Lys6 gives this site its character: a positively charged side chain on a helix of the target, with greasy strand residues such as Val12 close by. The target is a YugN-like family protein from Thermoactinomycetaceae, and the binder is an antibody Fv, made of a heavy and a light variable domain. Every structure and every verdict on binding below was computed; nothing was measured.

Target sequence: MRLLAKRITGIVCPRRVIDQTLTSQGFVRRRQHPPVYDIQIEDVASGTVYRLRIPTDSPHPDLGSSDETLLRLGPPSIRCNKSMKGHLRNQPIPSSVLTAANEKIAEIASYLRTPSYR

Starting design, heavy then light: VH: EVQLVQSGAEVKKPGSSVKVSCKASGYTGPYDIVHWVRQAPGQGLEWIGYIIPEYGLTKYAQKFQGRVTLTSDKSTSTAYMELSSLRSEDTAVYYCARGDIIYPPMVVWGQGTTVTVSS VL: DIQMTQSPSSLSASVGDRVTITCRASEHVYNLVSWYQQKPGKVPKLLIYNDDELEEGVPSRFSGSGSGTDFTLTISSLQPEDVATYYCQHTWDPPFTFGQGTRLEIK

Computed backbone of the complex, before any changes:
């Protein structure tokens, strides 16, 4: 099982739509520019906390900085929040955490992939 | 259902300009992208650029930068491509094709407009 | 600009054969690759998007796969109506360049 990054990578939406959709799904927007969106996922079995991160960039930077600025979703990533020796960084992500992350990715894709021409 | 209908064939002299229209019939939304693609006789597809009508945003392939202008008229659901300083190698079929910013693939294609540039 | 290089440039195969066409991007384009079919005298038609998703109404013998820079279009059992030129295209960073095309013929 792996992170299903393909489902959302490359989606372009107005900043307002991305902010509303991702925060309604529990993501926290970071102060970075362009913004990055994080959600924490806990592995109940171990108590270890993982971070699912969705980065963005600006495919049309000349549009300005309003809520109508277009942002493009970059590939989501997941890692352990807790910095430990290289052992933890090299461990596979638990399947329960990957399942939860992929459910979030699928929900985001469902909300954002409503084609206007169909 | 959306259909794209393009203006008719054009015969032009070198150095002149051509303006091809692309009218959408059916629903269009705020996220529409209209792409322009050309195909010279016996050759492959070549991407020219796109316009996002809601925002008036354009991107052009570098080869066409400075010679192409993409515009749109939302009130008539019509996109336009103007290509200036025409040369014989601009002889091609010009297509418009529609996707959107969320779903960029070119799902709906116009019928094509033949532009012939001859001296 | 991101270049898309298709292989082979032309291909001849028999009805029922498995056909594979490849496309390589000069830079990582994630899964943002589409495949188009253009039959002689016709406008192009979208077959595959997001490297492996089948467009509505496209026969299930068509499939796509890929990862980042290397992409394939597969026809599991070639039919006579599949005679066409096939193009890949990326939609990551504009310009949204096409591959040069692969002309497919029946032996």
């Amino acid at each position: 099982m792996r992170l299903l990054a393909k489902r959302i990578t490359g989606i372009v939406c107005p900043r307002r739509v991305i902010d509303q959709t991702l925060t309604s799904q529990g993501f926290v927007r970071r102060r970075q520019h362009p913004p990055v969106y994080d959600i924490q996922i806990e592995d109940v079995a171990s108590g270890t906390v993982y971070r699912l991160r969705i980065p963005t960039d600006s495919p049309h930077p000349d549009l300005g900085s309003s809520d109508e600025t277009l942002l493009r979703l970059g590939p989501p990533s997941i890692r352990c929040n807790k910095s430990m020796k290289g052992h933890l960084r090299n461990q596979p992500i638990p399947s329960s955490v990957l399942t939860a992350a992929n459910e979030k990715i699928a929900e985001i894709a469902s909300y954002l992939r409503t084609p206007s021409y169909r | 259902e959306v259909q794209l209908v393009q203006s008719g064939a054009e015969v032009k002299k070198p150095g002149s300009s051509v303006k091809v229209s692309c009218k959408a019939s059916g629903y269009t939304g705020p996220y529409d992208i209209v792409h322009w693609v050309r195909q010279a006789p016996g050759q492959g597809l070549e991407w020219i650029g796109y316009i996002i009508p809601e925002y008036g945003l354009t991107k052009y392939a570098q080869k066409f930068q400075g010679r192409v202008t993409l515009t749109s008229d939302k009130s008539t659901s019509t996109a336009y491509m103007e290509l200036s300083s025409l040369r014989s190698e601009d002889t091609a079929v010009y297509y418009c094709a529609r996707g959107d910013i969320i779903y960029p693939p070119m799902v709906v294609w116009g019928q094509g407009t033949t532009v012939t540039v001859s001296s | 600009d991101i270049q898309m290089t298709q292989s082979p440039s032309s291909l001849s195969a028999s009805v029922g054969d498995r056909v594979t066409i490849t496309c390589r991007a000069s830079e990582h384009v994630y899964n943002l690759v589409s495949w188009y079919q253009q039959k002689p005298g016709k406008v192009p038609k979208l077959l595959i998007y997001n490297d492996d998703e089948l467009e509505e109404g496209v026969p299930s013998r068509f499939s796509g796969s890929g990862s980042g820079t290397d992409f394939t279009l597969t026809i599991s059992s070639l039919q006579p109506e599949d005679v066409a030129t096939y193009y890949c295209q990326h939609t990551w960073d504009p310009p949204f360049t096409f591959g040069q095309g692969t002309r497919l013929e029946i032996k």

Binder residues are numbered sequentially along each chain. In the starting model, light Asp51 and Asp52 both formed salt bridges with Lys6, and light Asn31 hydrogen-bonded to that residue's backbone. Light Asp93 formed a salt bridge with target Arg72, on a strand. Heavy Tyr50 stacked against and hydrogen-bonded to His60, in a loop, while heavy Ile101 and Ile102, in the third heavy loop, covered Val12 and Cys13. This design was the first baseline. Each mutant was compared with the baseline of its moment and replaced it only if it ranked better.

## Heavy D100E and light Y30K

The first mutant paired D100E in the third heavy loop with Y30K in the first light loop, and it ranked worse than the baseline. Before the change, heavy Asp100 lay against target Tyr117, and light Tyr30 covered Thr9 and Pro75. The model could not place the mutant at the site with confidence, so its new contacts cannot be read. Lysine probably suits Thr9 and Pro75 poorly, since it swaps an aromatic ring for a charged chain where neither neighbor carries a charge. The pairing hides each mutation's share, and the baseline stood.

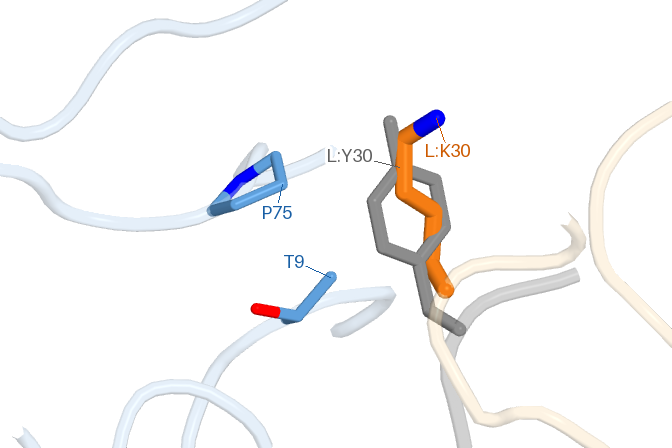
Light Y30K near target Thr9 and Pro75, with the old side chain in gray, the new one in orange and the target's residues in blue. Only one of the repeated predictions is pictured each time, with dashes for its possible hydrogen bonds; the text follows the consensus of the predictions, so the two can differ.

## Heavy Y103F

Y103F, made alone in the third heavy loop, was less likely to bind, by the model. Tyr103 had rested on Tyr117 and Arg118 near the target's C-terminal end. Phenylalanine keeps the ring and loses only the hydroxyl, yet no reliable placement came back. The lost polarity may matter, but the baseline showed no hydrogen bond from this residue, so the contacts leave the result largely unexplained. Tyrosine stayed.

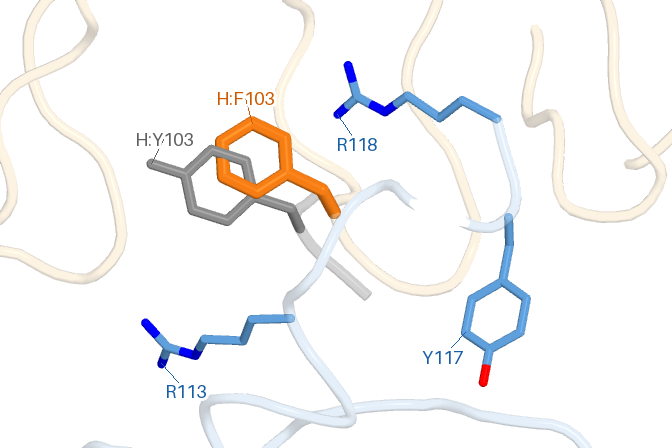
Heavy Y103F beside target Arg113, Tyr117 and Arg118.

## Heavy I52T and light Y30E

Here I52T in the second heavy loop was combined with Y30E in the light chain, and the pair is predicted to be damaging. Heavy Ile52 had made only slight contact with His60 and Leu70, whereas light Tyr30 had a fuller contact with Thr9 and Pro75. The mutant's position on the target was too uncertain to interpret. Glutamate, like lysine, offers charge in place of an aromatic surface, which is a likely part of the problem, though I52T cannot be cleared. Neither mutation was kept.

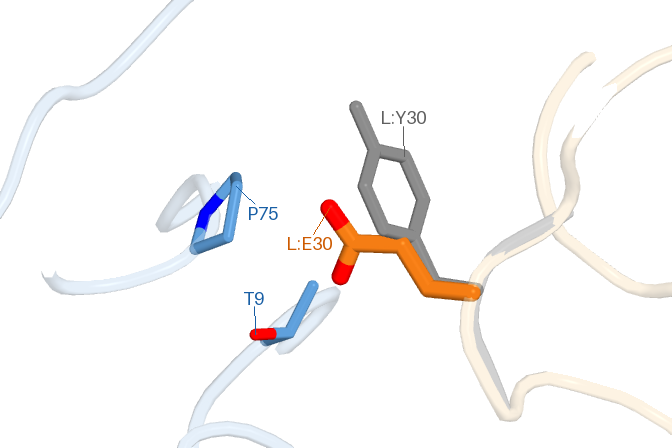
Light Y30E, laid onto the earlier design's pose, near target Thr9 and Pro75.

## Heavy Y50E and heavy I101W

Y50E and I101W, both in the heavy chain, together ranked lower than the baseline. Tyr50 had supplied a hydrogen bond and an aromatic face to His60, and Ile101 had sat on Val12. No trustworthy arrangement of the mutant emerged. Glutamate has no ring to lay against His60, and tryptophan is much bulkier than isoleucine; either could have contributed, and the test does not separate them. The baseline was unchanged.

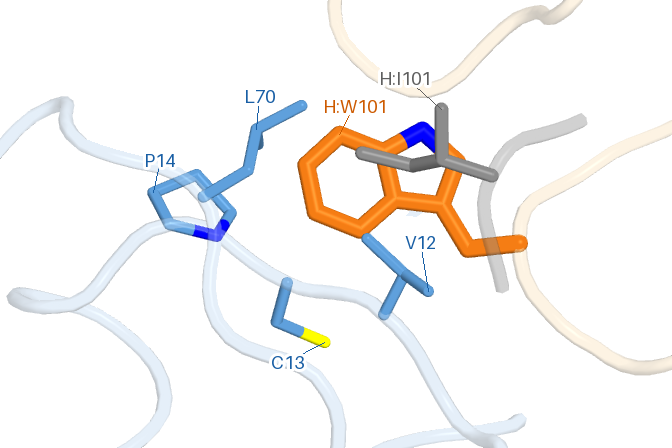
Heavy I101W among target Val12, Cys13, Pro14 and Leu70.

## Light Y30T

Y30T on its own brought a predicted loss. This mutant isolates the light-chain position that had twice been changed alongside something else. Tyr30 had covered Thr9 and Pro75; with threonine there, the model no longer settled on a clear binding arrangement. Threonine is polar but uncharged, so charge cannot be the whole story at this position. The likelier common factor is the missing aromatic bulk. Tyrosine was retained.

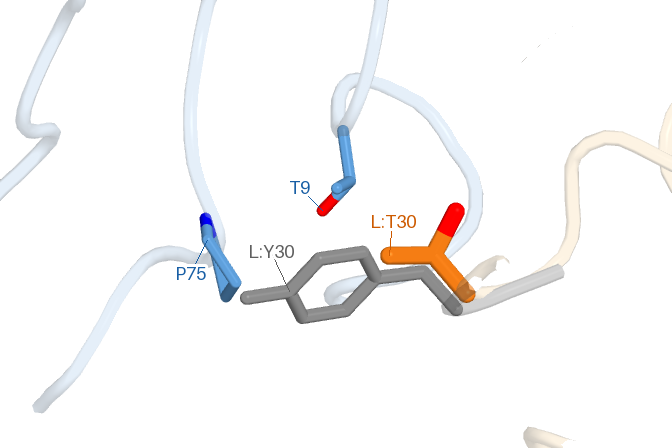
Light Y30T near target Thr9 and Pro75.

## Heavy Y50L and heavy I101L

With Y50L and I101L combined, the mutant ranked worse. Leucine at heavy 50 can neither hydrogen-bond to His60 through its side chain nor stack as an aromatic, which plausibly cost the design. At heavy 101, leucine is a near relative of the isoleucine that had rested on Val12, so a loss there would be subtler. The mutant's pose was again unclear, and the two effects remain entangled. Both original residues stayed.

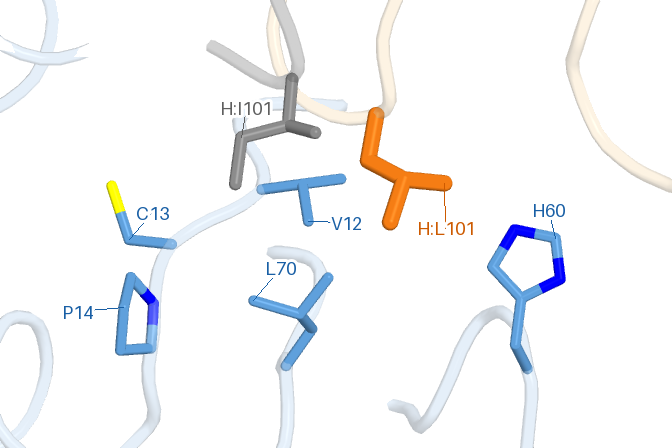
Heavy I101L near target Val12, Cys13, Pro14, His60 and Leu70.

## Light L32T and light D93W

L32T and D93W, both in the light chain, made a mutant that was less likely to bind, by the model. Leu32 had lain against Gly10 on a target strand, and Asp93 had held Arg72 in a salt bridge. Tryptophan carries no negative charge, so it cannot replace that salt bridge, a probable reason for the drop. L32T also removed greasy surface, however, and no dependable pose was available to apportion the blame. The baseline kept leucine and aspartate.

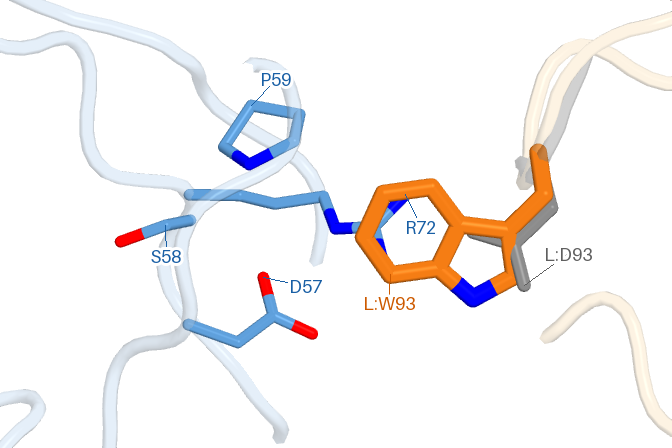
Light D93W, laid onto the earlier design's pose, near target Asp57, Ser58, Pro59 and Arg72.

## Heavy Y50H

Changed alone, Y50H is predicted to be damaging. It gives a clean view of the position facing His60, where tyrosine had both stacked and hydrogen-bonded. Histidine is aromatic and polar too, yet the model could not seat the mutant convincingly. Its ring is smaller and it lacks tyrosine's phenol group, so the full size and reach of tyrosine may be what His60 rewards. Tyr50 remained in the baseline.

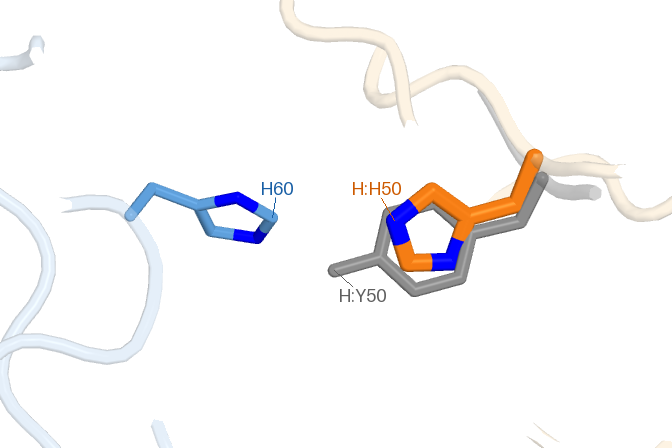
Heavy Y50H facing target His60.

## Heavy P104Y

P104Y, a single mutation in the third heavy loop, ranked far better and became the new baseline. The contacts do not explain this large predicted gain: neither Pro104 nor Tyr104 held a steady contact with the target. An indirect effect is possible, because proline stiffens a backbone and tyrosine does not, so the loop may have been freer to settle. That remains an inference. Tyr104 was carried forward into the mutants that follow.

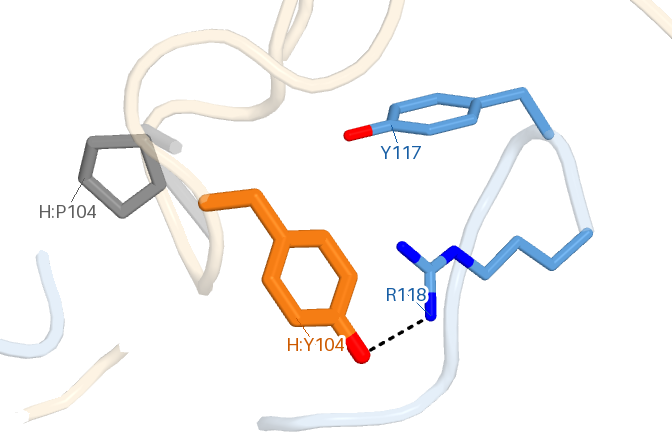
Heavy P104Y near target Tyr117 and Arg118.

## Heavy I101V and heavy I102L

I101V and I102L, neighbors in the third heavy loop, together ranked far worse than the new baseline. Val101 still rested on Val12. Leu102, like Ile102 before it, only grazed the target, trading slight contact with Arg113 for slight contact with Gly10 while still brushing Ile11, Val12 and Leu112. Such small shifts hardly account for so large a drop. Fine differences in side-chain shape may matter here, but the pair cannot say at which position. Both isoleucines stayed.

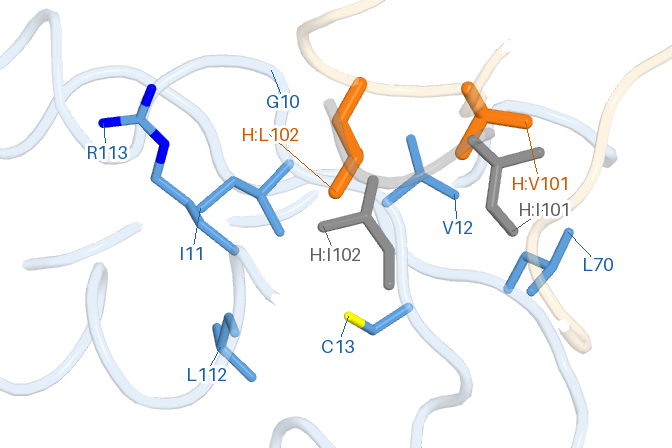
Heavy I101V and I102L near target Gly10, Ile11, Val12, Cys13, Leu70, Leu112 and Arg113.

## Heavy D100N

D100N alone is predicted to be tolerated, ranking about level with the baseline. Asp100 had only brushed Ser116 and Tyr117; Asn100 rested more fully on Tyr117, without any clear benefit. Asparagine is close to aspartate in size but uncharged, so the negative charge seems to contribute little here. With no improvement to carry forward, aspartate stayed in the baseline.

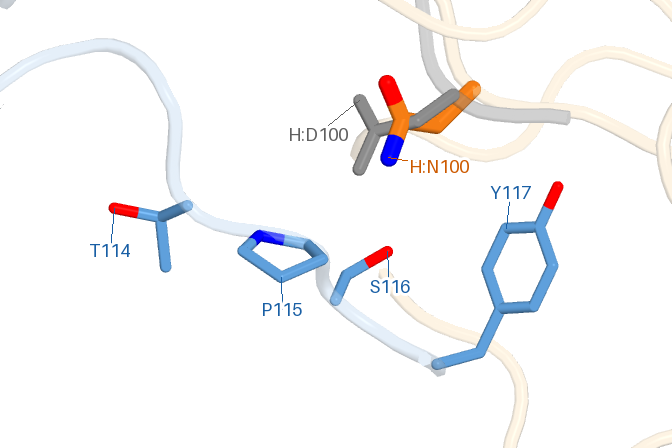
Heavy D100N near target Thr114, Pro115, Ser116 and Tyr117.

## Light Y30N

Y30N, a lone mutation in the light chain, ranked lower. This time the pose could be read: Asn30 kept its contact with Thr9 but lost the one with Pro75, although light Trp92 moved onto Thr9 as well. Asparagine is smaller than tyrosine and not aromatic, so it probably could not span both target residues. The baseline therefore kept Tyr30.

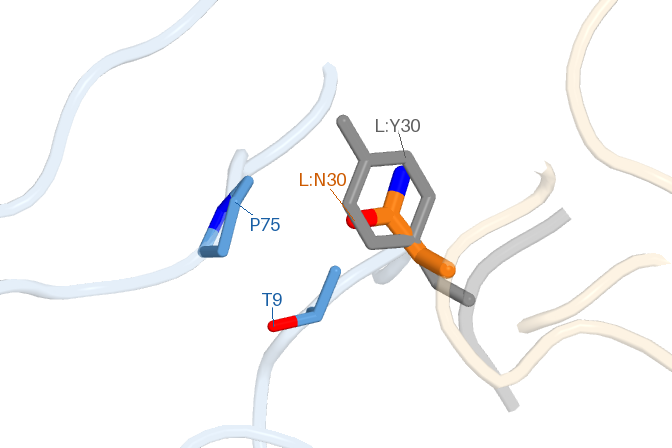
Light Y30N near target Thr9 and Pro75.

## Heavy T58A and heavy Y104P

The mutant joining T58A to Y104P ranked far worse. Y104P restored the proline of the starting design, and the model lost its confident placement. Since P104Y alone had brought a large predicted gain, undoing it could account for much of this loss. Thr58 had only skimmed His60, and the share of T58A is unknown. Thr58 and Tyr104 both stayed.

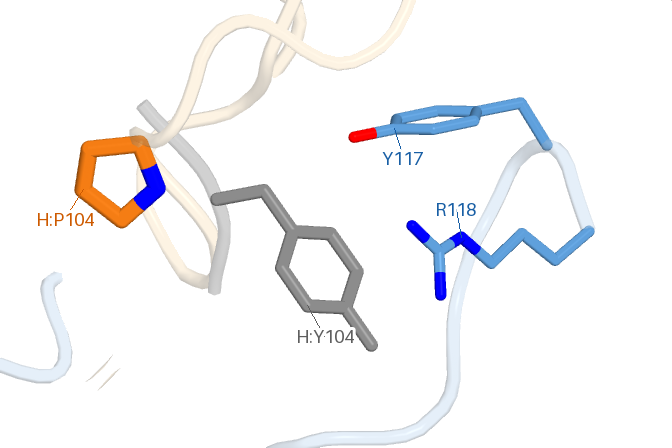
Heavy Y104P, laid onto the earlier design's pose, near target Tyr117 and Arg118.

## Heavy D100L and light N31Q

D100L in the heavy chain and N31Q in the light chain together are predicted to be advantageous, and both entered the baseline. Light Asn31 had lain against Lys6; Gln31 did the same and its side chain also hydrogen-bonded to the backbones of Lys6 and Thr9, perhaps because glutamine is longer. Heavy Leu100 still only brushed Tyr117, and heavy Tyr31 gained a contact with Pro115. The new hydrogen bonds make N31Q a plausible contributor, but the pair was not separated.

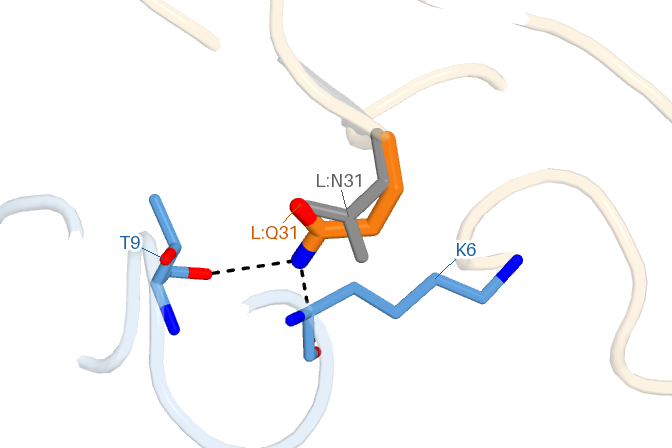
Light N31Q near target Lys6 and Thr9.

## Heavy Y103L and light P94A

Y103L in the heavy chain, made with P94A in the light chain, ranked better, and both mutations were carried forward. In this baseline, Tyr103 hydrogen-bonded to the backbone of Arg7 and lay against Gly10, Ile11 and Arg113. Leu103 kept only Ile11, and heavy Tyr31 lost Pro115. Light residue 94 had no steady contact before or after. Fewer contacts alongside a better rank leave the gain unexplained. Leucine does suit greasy Ile11, but Y103F had failed in an earlier baseline, so greasiness alone is not a sufficient rule.

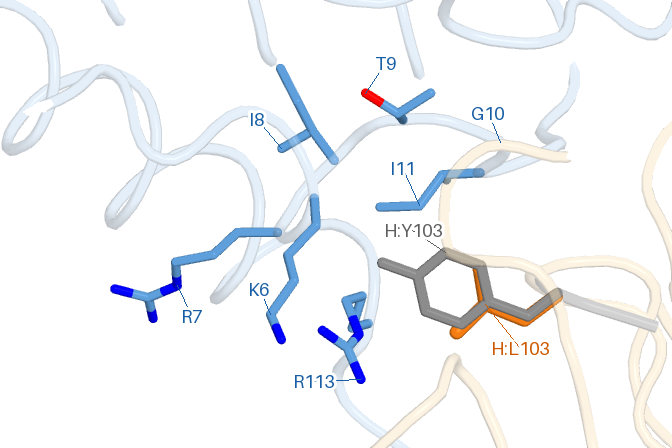
Heavy Y103L near target Lys6, Arg7, Ile8, Thr9, Gly10, Ile11 and Arg113.

## The best design

The overall best design was this last baseline, which ranked far better than the start. It carries heavy D100L, Y103L and P104Y, and light N31Q and P94A.

Best design, heavy then light: VH: EVQLVQSGAEVKKPGSSVKVSCKASGYTGPYDIVHWVRQAPGQGLEWIGYIIPEYGLTKYAQKFQGRVTLTSDKSTSTAYMELSSLRSEDTAVYYCARGLIILYPMVVWGQGTTVTVSS VL: DIQMTQSPSSLSASVGDRVTITCRASEHVYQLVSWYQQKPGKVPKLLIYNDDELEEGVPSRFSGSGSGTDFTLTISSLQPEDVATYYCQHTWDAPFTFGQGTRLEIK

In its confident model, heavy Tyr104 now rested on Val12, a contact not seen when that mutation first appeared. Heavy Ile102 lay on Ile11 and Arg113 and paired with Val12 backbone to backbone.

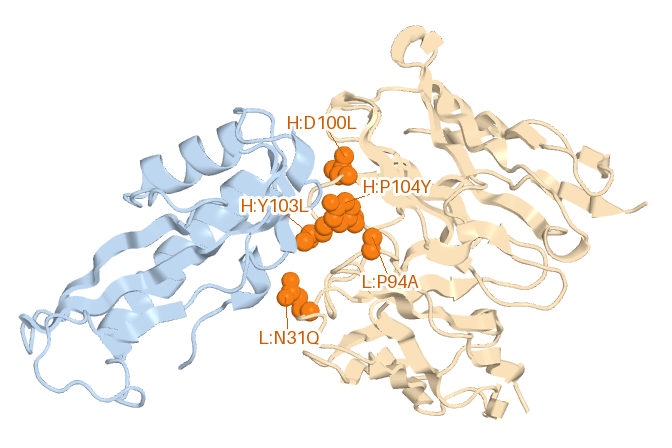
The whole complex, with the target in pale blue, the binder in pale orange and the side chains that differ from the start as orange spheres.

## What this target wants from a binder

The predictions favor a light chain that brings negative charge to the target's basic residues. Asp51 and Asp52 met Lys6, and Asp93 met Arg72, in both the first and the best model. The first two were never mutated, so their value is inferred from contacts alone; D93W fell in a losing pair. At light 31, a side chain that can hydrogen-bond to the backbone beside Lys6 looks suitable, and glutamine is favored with the doubt that it arrived with D100L.

Two tyrosines have the firmest support. At light 30, lysine, glutamate, threonine and asparagine all ranked worse, the last two as single mutations, so a broad aromatic residue is favored over Thr9 and Pro75. At heavy 50, glutamate, leucine and histidine all ranked worse, histidine alone, which favors tyrosine opposite His60.

The third heavy loop should present greasy side chains to Val12 and Ile11. Isoleucine is the safest choice at heavy 101 and 102, although every substitute there was tested in a pair. Heavy 104 favors tyrosine and disfavors proline. Heavy 103 depends on context: phenylalanine ranked worse early on, while leucine came in with a later gain shared with P94A. Heavy 100 appears permissive, since asparagine was neutral and leucine belonged to an improving pair.

The predictions advise against trimming the aromatic residues at light 30 and heavy 50, removing the acid that faces Arg72, or returning proline to heavy 104.